# Nanobody mutations at a site on valyl-tRNA synthetase

How does a binder cover a surface that mixes charged, polar and oily side chains? Every group it buries loses contact with water, and the new interactions must make that exchange worthwhile. This is the problem posed by a patch of helices and loops on valyl-tRNA synthetase. All structures and binding effects described here are computed, not measured.

The target sequence, possibly a single domain: MIKQMTIALMLIAPGVLASQVDDTNNSIVEYATRTAKDYCHPSNTECVIEFSSKITAAFKDGQNDVEHRRMKEKTLSKRYEQRLNVTECVPSDKKYKEICASMVDRLVDSYNRGLNSK

The starting binder, a 120-residue nanobody: EVQLVESGGGLVQAGGSLRLSCAASGFNLRHSIVDWYRQAPGKQRVVVASITLSGSTKYSNSVKGRFTISRDNAKNTVYLQMNSLKPEDTAVYYCAAPMEIGGLGISTYWGQGTQVTVSS

Predicted structure:
Amino acid sequence: MIKQMTIALMLIAPGVLASQVDDTNNSIVEYATRTAKDYCHPSNTECVIEFSSKITAAFKDGQNDVEHRRMKEKTLSKRYEQRLNVTECVPSDKKYKEICASMVDRLVDSYNRGLNSK
Amino acid sequence: EVQLVESGGGLVQAGGSLRLSCAASGFNLRHSIVDWYRQAPGKQRVVVASITLSGSTKYSNSVKGRFTISRDNAKNTVYLQMNSLKPEDTAVYYCAAPMEIGGLGISTYWGQGTQVTVSS
């Protein structure tokens, strides 16, 4: 019976498990960085650093809300967007609201990723 | 570093045309409104044309029908096509872009200006 010799699965388990445990955190870091570079321009390192931080925070807010709130995801997402519009975009000149809405949309997308990360 | 650079100014006869360019580096103009301003000698700087993120345009009454603002996001550049130029259009022309920098607030960046002189 040589079927036991096919359990070479044990040889890859340590590396695979470590990689799988860290994938969610690495995935959000890569997503936040790509999103910030697209929004800011890659050469604007101050914007990229700051916006990456906000995108990551929005993702974590989504994870926390799905664990601690019993509301529907659509309701949570709408409430989060409304909060961002108040905290990030008001009081803005009317012409600036379009610029700020573009930023808020990206933060809401990250929040929704956090809601769905489970 | 964010930088805006105007070009395309010069001397032109009344009735002529010029095309100004506003090229940006360090920021994607597709995420901002871009305004063209002008400042005539001894006067305050005033807006003459604006283009939004979606491409909607606005013009001052003094240039409506003669000037056209447009953008080329692939080149990170905004243009001002100026037709039927009049001596009254003589000014230094500036592009300006209010930019939201990753939630740090909105700052307006200005180019250095380009001189347009229209002789009669």
């Amino acid at each position: 019976m040589i079927k036991q010799m096919t359990i070479a699965l044990m040889l890859i388990a340590p590396g695979v498990l470590a990689s799988q445990v860290d994938d969610t955190n690495n995935s959000i870091v890569e997503y936040a960085t790509r999103t910030a570079k697209d929004y800011c321009h890659p050469s604007n390192t101050e914007c990229v650093i700051e916006f990456s931080s906000k995108i990551t925070a929005a993702f974590k807010d989504g994870q926390n809300d799905v664990e601690h709130r019993r509301m529907k995801e659509k309701t949570l997402s709408k409430r989060y967007e409304q909060r961002l519009n108040v905290t990030e975009c008001v009081p803005s000149d009317k012409k600036y609201k379009e610029i700020c809405a573009s930023m808020v949309d990206r933060l809401v997308d990250s929040y929704n990723r956090g809601l769905n990360s489970k | 570093e964010v930088q805006l650079v105007e070009s395309g100014g010069g001397l032109v006869q009344a009735g002529g045309s010029l095309r100004l360019s506003c090229a940006a580096s360090g920021f994607n103009l597709r995420h901002s409104i871009v305004d063209w301003y002008r400042q005539a000698p001894g006067k305050q700087r005033v807006v003459v044309a604006s283009i939004t993120l979606s491409g909607s345009t606005k013009y001052s009454n003094s240039v409506k029908g003669r000037f056209t603002i447009s953008r080329d996001n692939a080149k990170n550049t905004v243009y001002l096509q100026m037709n039927s130029l009049k001596p009254e259009d003589t000014a230094v022309y500036y592009c300006a872009a209010p930019m939201e920098i990753g939630g740090l607030g909105i700052s307006t960046y200005w180019g250095q200006g380009t001189q347009v002189t229209v002789s009669s």

Numbering is sequential along each chain, not by an antibody scheme. Target residues are marked as such; all others belong to the nanobody, whose binding loops are CDR1, CDR2 and CDR3. Each design is compared with the parent sequence, the best one so far.

## Design 1: Glu100Leu

What happens when leucine replaces a glutamate in CDR3?

Prediction: Glu100Leu is predicted to bind much more tightly and becomes the parent sequence. The starting nanobody cannot be placed reliably on the target. Leu100, however, rests against target Ile99, Cys100 and Met103, with a backbone hydrogen bond to target Tyr39. This nonpolar patch probably suits leucine better than a carboxylate, which is costly to bury.

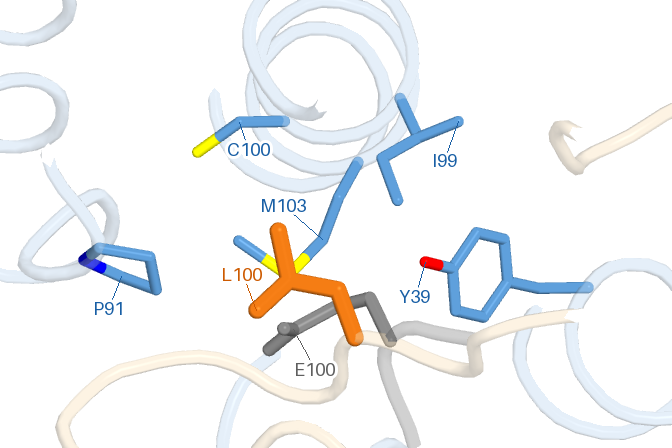
Glu100Leu, with the old side chain gray, the new one orange, and target residues including Tyr39, Ile99 and Met103 blue. In every panel, a dashed line is a polar contact in that particular model; the description keeps to bonds found in a majority of the models.

## Design 2: Ser32Met + Leu53Asn

How does methionine in CDR1 fare alongside asparagine in CDR2?

Prediction: The pair is predicted to bind more tightly, and both mutations are kept. Leu53 lies against target Glu98 and Ile99, with a backbone hydrogen bond to the former; Asn53 hydrogen-bonds to that glutamate without the packing. Position 32 trades a glancing contact with target Ile99 for one with target His41.

The nanobody also shifts, bringing Val2, Phe27 and Thr52 against target Ser43, His41 and Lys95, respectively. Asn28 and Arg30 lose their bonds to target Asp38. This comparison cannot credit either mutation alone.

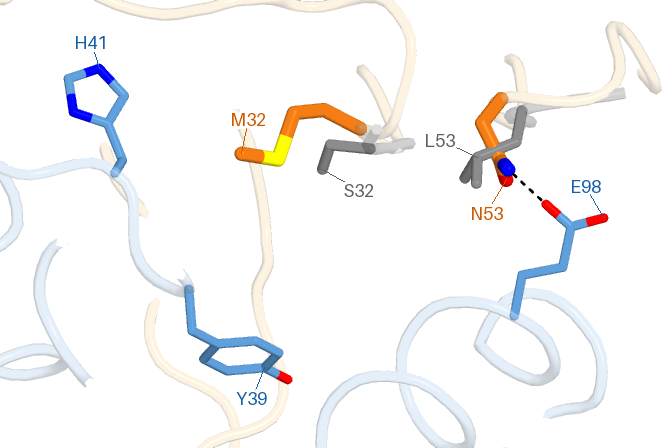
Ser32Met + Leu53Asn near target Tyr39, His41 and Glu98, with the old binder laid onto the new pose.

## Design 3: Asn53Leu + Ile101Gly

What if leucine returns to position 53 while CDR3 gains a glycine?

Prediction: This design is expected to bind much more weakly, so the parent sequence stands. No dependable pose emerges. In the parent sequence, Asn53 hydrogen-bonds to target Glu98 and Ile101 lies against target Cys47 and Glu50, so either mutation could be responsible.

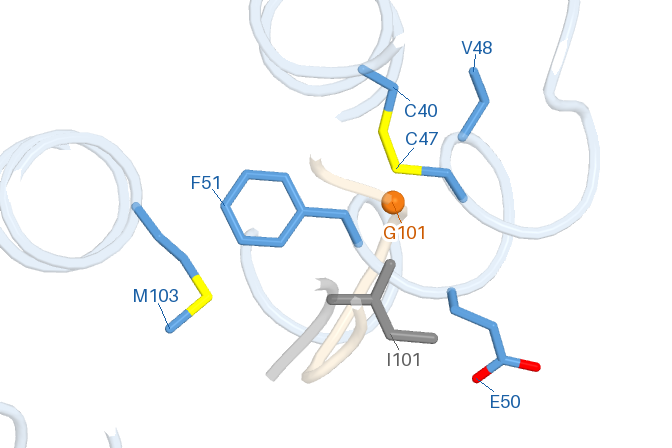
Ile101Gly overlaid on the earlier pose, near target Cys47, Glu50 and Phe51.

## Design 4: Thr52Trp + Tyr109Thr

What follows from adding an aromatic side chain to CDR2 and removing one from CDR3?

Prediction: Much weaker binding is predicted, and neither mutation is kept. The binding geometry becomes uncertain. Tryptophan may crowd target Lys95, which Thr52 touches, while threonine may be too short to replace Tyr109 against target His41, Ser43 and Asn44.

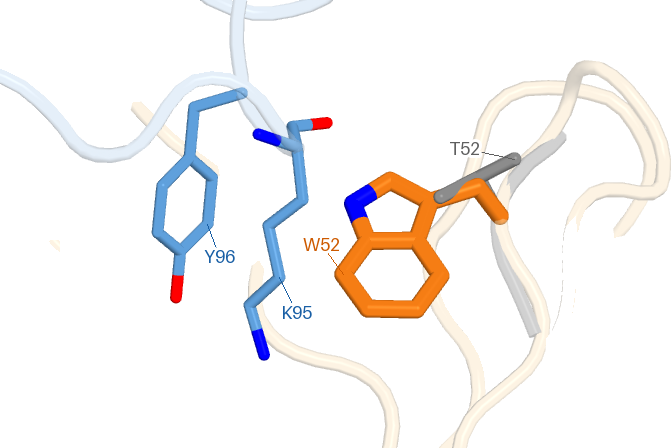
Thr52Trp overlaid on the earlier pose, beside target Lys95 and Tyr96.

## Design 5: Asn53Leu

What does leucine at CDR2 position 53 do by itself?

Prediction: Asn53Leu is predicted to bind much more weakly and is dropped. Leucine still touches target Glu98 and makes a backbone hydrogen bond to it. Farther away, Met99 loses contact with target Cys47 and Ile99, and Leu104 loses its backbone hydrogen bond to target Glu88. Asparagine's polar amide may therefore help hold an orientation that seats CDR3.

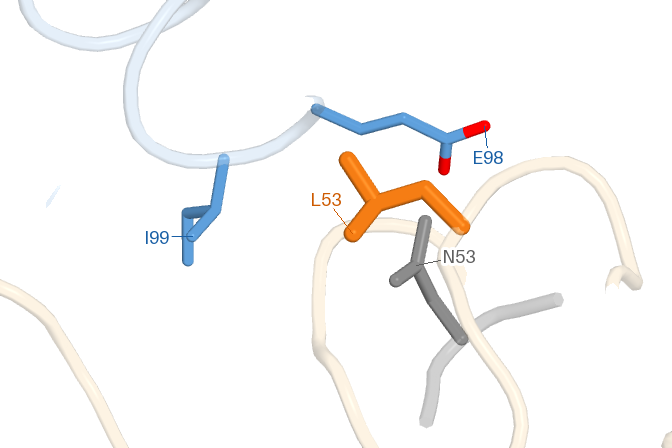
Asn53Leu beside target Glu98 and Ile99.

## Design 6: Phe27Tyr + Met99Ile

How does binding respond to an added hydroxyl in CDR1 and a branched side chain in CDR3?

Prediction: The nanobody is predicted to bind more tightly, making this the new parent sequence. Where Phe27 touches target His41, Tyr27 spans target Cys40, His41 and Pro42 and hydrogen-bonds to the cysteine's backbone. Binder Ile99 keeps methionine's contacts with target Tyr39 and Cys47, but not with target Ile99, and Val2 loses its packing against target Ser43. The new hydrogen bond plausibly helps, although neither mutation is tested alone.

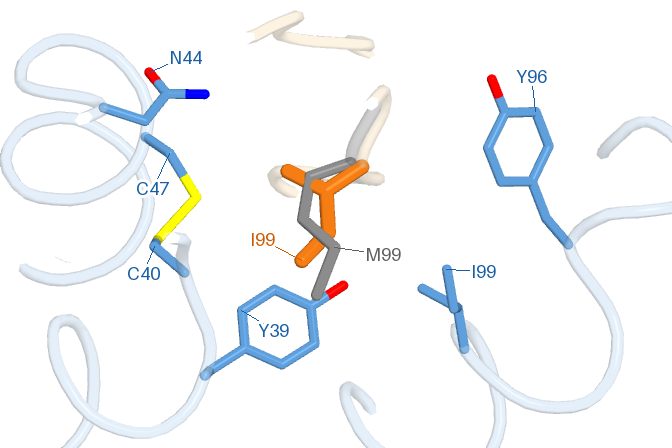
Met99Ile among target Tyr39, Cys47, Tyr96 and Ile99.

## Design 7: Ile101Gly + Thr108Val

What is the effect of placing glycine and valine at these CDR3 positions?

Prediction: Computed binding is far weaker, and the pair is discarded. The model cannot settle on a placement. Thr108 only grazes target Asn44, so removing Ile101 from target Cys47 and Glu50 seems the likelier cause.

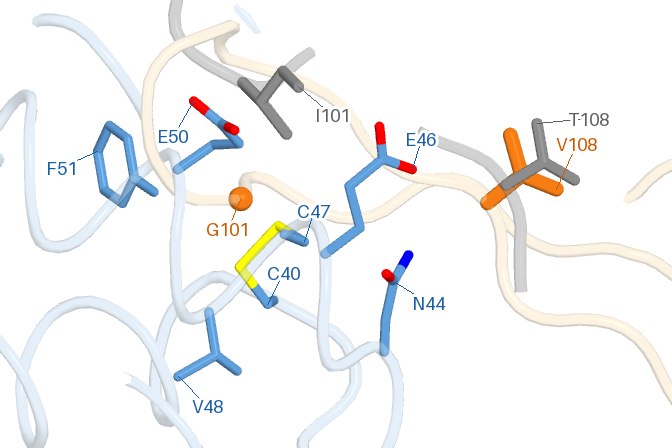
Ile101Gly + Thr108Val overlaid on the earlier pose, near target Asn44, Cys47 and Glu50.

## Design 8: Ile33Thr + Leu100Lys

What if CDR1 takes a threonine and CDR3 a lysine?

Prediction: The design is predicted to bind much more weakly and is set aside. Its pose is unreliable. In the parent sequence, Ile33 meets target Lys95, Tyr96 and Ile99, while Leu100 meets target Tyr96, Ile99 and Cys100. A hydroxyl and a positive charge probably match this largely nonpolar surface poorly.

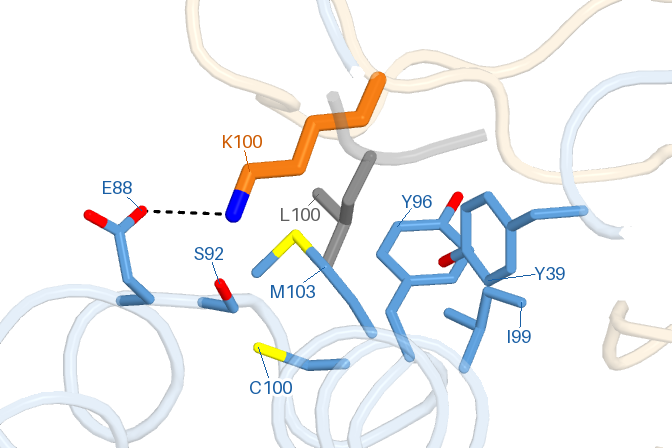
Leu100Lys among target Tyr39, Tyr96, Ile99 and Cys100.

## Design 9: Tyr27Phe + Ile101Gly

How does restoring phenylalanine in CDR1 combine with glycine at position 101?

Prediction: Together they are expected to weaken binding greatly, leaving the parent sequence unchanged. No trustworthy arrangement is found. Phenylalanine lacks the hydroxyl that likely bonds to target Cys40, and glycine cannot replace isoleucine against target Cys47 and Glu50.

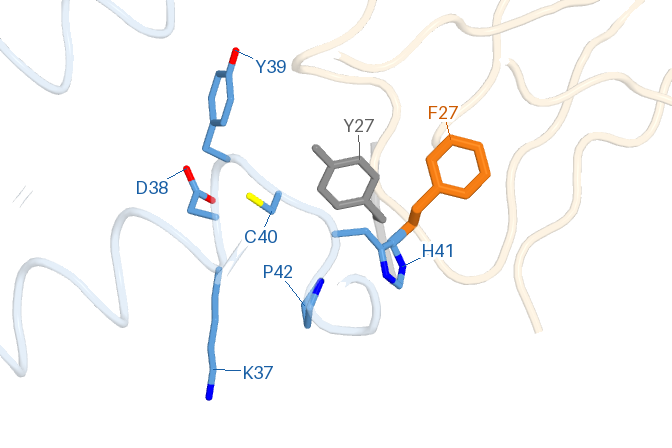
Tyr27Phe near target Cys40, His41 and Pro42.

## Design 10: Ile101Gly

What happens when this CDR3 glycine is the only mutation?

Prediction: Alone, Ile101Gly is predicted to bind much more weakly and is not kept. Again the pose is unresolved. Glycine removes the side chain lying against target Cys47 and Glu50 and may also loosen the loop. This mutation could account for designs 3, 7 and 9, which therefore say little about their other mutations.

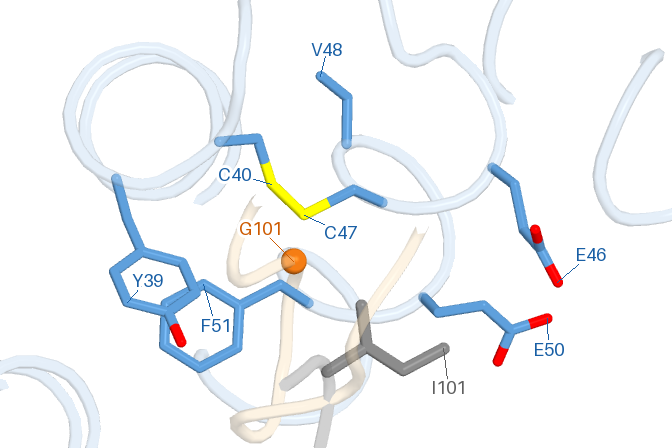
Ile101Gly overlaid on the earlier pose, near target Tyr39, Cys47 and Glu50.

## Design 11: Gly102Lys

How does the neighboring CDR3 position respond to lysine?

Prediction: Far weaker binding is computed, so glycine stays. Gly102 just brushes target Lys54, Glu88 and Met103, whereas the lysine variant has no reliable placement. Crowding, repulsion from target Lys54, or loss of a backbone shape that favors glycine could each contribute.

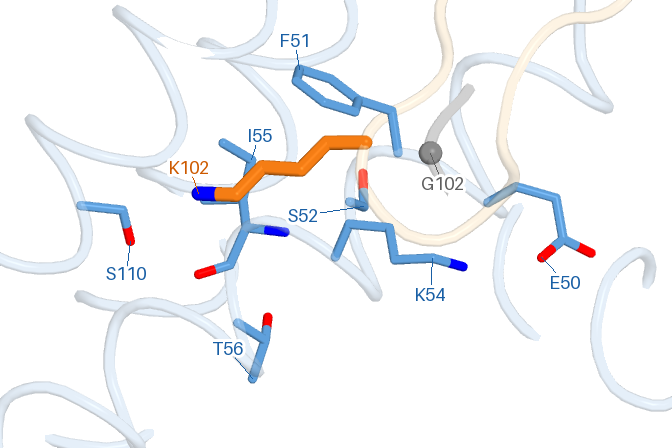
Gly102Lys overlaid on the earlier pose, near target Glu50, Phe51 and Lys54.

## Design 12: Ser107Lys + Tyr109Leu

What do lysine and leucine do near the end of CDR3?

Prediction: This variant is predicted to bind much more weakly and is dropped. Its position on the target is uncertain. Ser107 hydrogen-bonds to target Asn44 and Glu46 and nestles against target Glu46 and Cys47. Lysine may be too long there despite its complementary charge, and leucine removes the ring lying across target His41, Ser43 and Asn44.

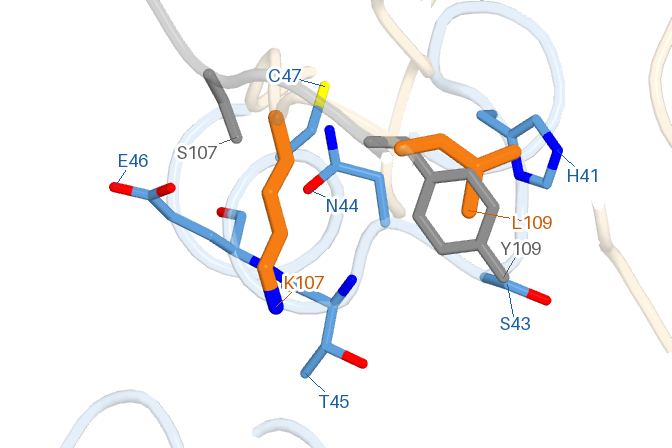
Ser107Lys + Tyr109Leu overlaid on the earlier pose, near target His41, Asn44 and Glu46.

## Design 13: His31Trp

What comes of enlarging this ring in CDR1?

Prediction: His31Trp is expected to bind far more weakly, and histidine is retained. His31 only skims target Ile99. Tryptophan reaches target Arg106, but Asn53 loses its hydrogen bond to target Glu98. Accommodating the larger ring may disturb a more valuable interaction than it creates.

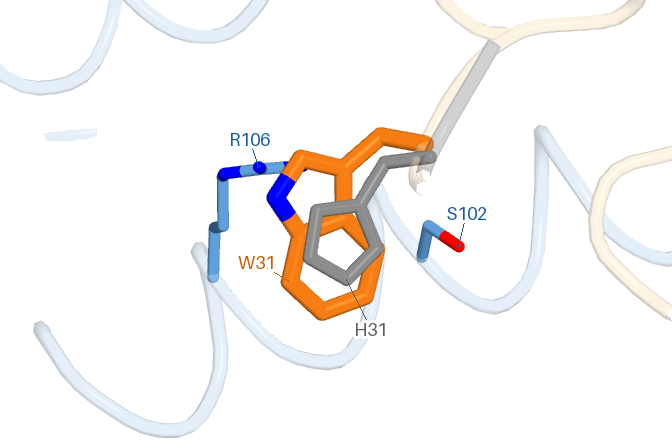
His31Trp near target Ser102 and Arg106, with the old binder laid onto the new pose.

## Design 14: Leu100Trp + Tyr109Asn

What if CDR3 carries tryptophan at position 100 and asparagine at 109?

Prediction: Modelled binding weakens sharply, and the parent sequence stands. No convincing pose results. Tryptophan may overfill leucine's space beside target Tyr96, Ile99 and Cys100, but losing the Tyr109 ring from target His41, Ser43 and Asn44 could also explain the outcome.

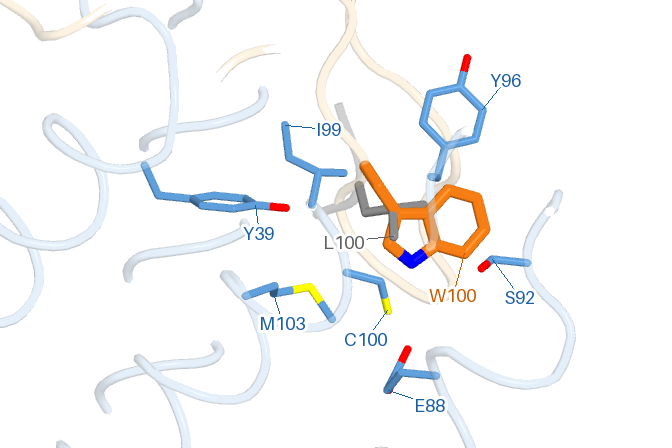
Leu100Trp among target Tyr39, Tyr96, Ile99 and Met103.

## Design 15: Thr52Glu + Gly103Arg

How do a negative charge in CDR2 and a positive charge in CDR3 affect binding?

Prediction: The charged variant is predicted to bind much more weakly and is discarded. Position 52 still touches target Lys95, and position 103 keeps its backbone hydrogen bond to target Glu88, but neither gains a salt bridge. Meanwhile, Val2 loses contacts with target His41 and Ser43, and Leu100 with target Ile99. Nearby opposite charges apparently do not make up for the disturbed fit.

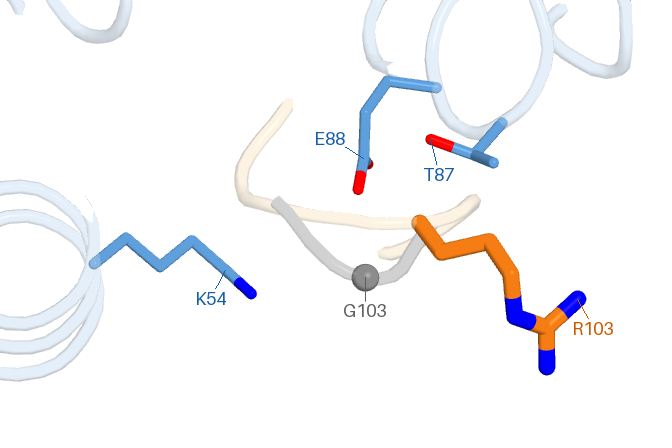
Gly103Arg beside target Lys54, Thr87 and Glu88.

## Design 16: Ile99Tyr + Leu104Lys

What happens when tyrosine and lysine replace aliphatic residues in CDR3?

Prediction: Binding is expected to be far weaker, so neither mutation is carried forward. The complex cannot be modelled with confidence. Tyrosine may be too bulky where binder Ile99 meets target Tyr39 and Cys47. Lysine may reproduce Leu104's fit against target Glu88 and Pro91 poorly.

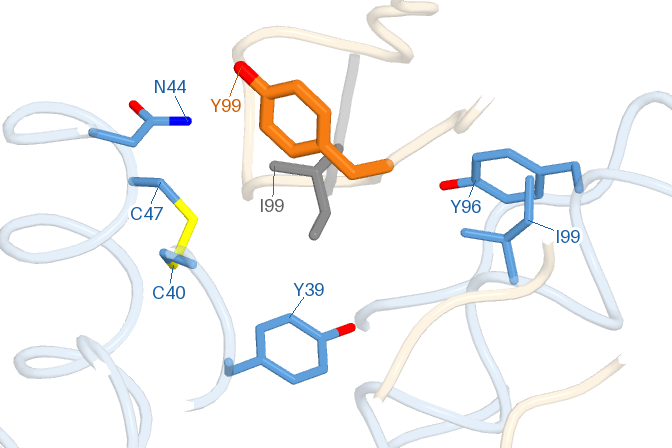
Ile99Tyr among target Tyr39, Asn44, Cys47 and Tyr96.

## Design 17: Ile101Phe + Tyr109Trp

How does CDR3 fare with larger aromatic side chains at these positions?

Prediction: This design is predicted to bind more weakly and is not adopted. Phe101 preserves the contacts with target Cys47 and Glu50. Trp109 still touches target His41 but no longer target Ser43 or Asn44, and Leu100 loses target Ile99. The extra bulk seems to compromise the fit, though the mutations' separate effects are unknown.

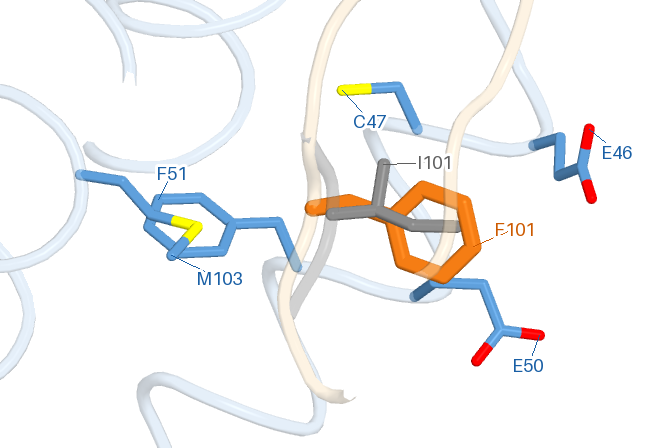
Ile101Phe near target Cys47, Glu50 and Phe51.

## The best design overall

Design 6 ranks highest, carrying Phe27Tyr + Ser32Met + Leu53Asn + Met99Ile + Glu100Leu. It is predicted to bind much more tightly than the starting nanobody, and confidence in its modelled interface is moderate.

Its sequence: EVQLVESGGGLVQAGGSLRLSCAASGYNLRHMIVDWYRQAPGKQRVVVASITNSGSTKYSNSVKGRFTISRDNAKNTVYLQMNSLKPEDTAVYYCAAPILIGGLGISTYWGQGTQVTVSS

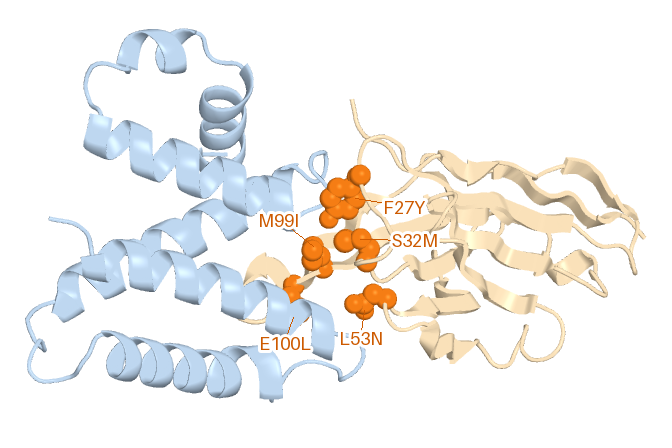
The whole final complex, with the target pale blue, the binder pale orange, and side chains that differ from the start as orange spheres.

## What this target wants from a binder

The predictions favor medium-sized aliphatic side chains at the center of CDR3: Leu100 against target Tyr96, Ile99 and Cys100, and Ile101 against target Cys47 and Glu50. In CDR2, they favor polar Asn53 facing target Glu98. Single mutations support each of these choices, as well as keeping Gly102 over lysine and His31 over tryptophan.

Other preferences rest on contacts and paired mutations, so they are less certain. Tyr27 and Tyr109 cover the loop around target His41, helped by framework Val2 and Leu4. Binder Ile33, Ile99 and Leu104 extend the nonpolar packing, and small, polar Ser107 bonds to target Asn44 and Glu46. Gly103 and Leu104 make backbone hydrogen bonds to target Glu88, while Asp35, never mutated, forms a salt bridge with target Lys95.

The predictions disfavor charge at position 100, removing the side chain at 101, and adding bulk or nominally complementary charges at the expense of existing contacts.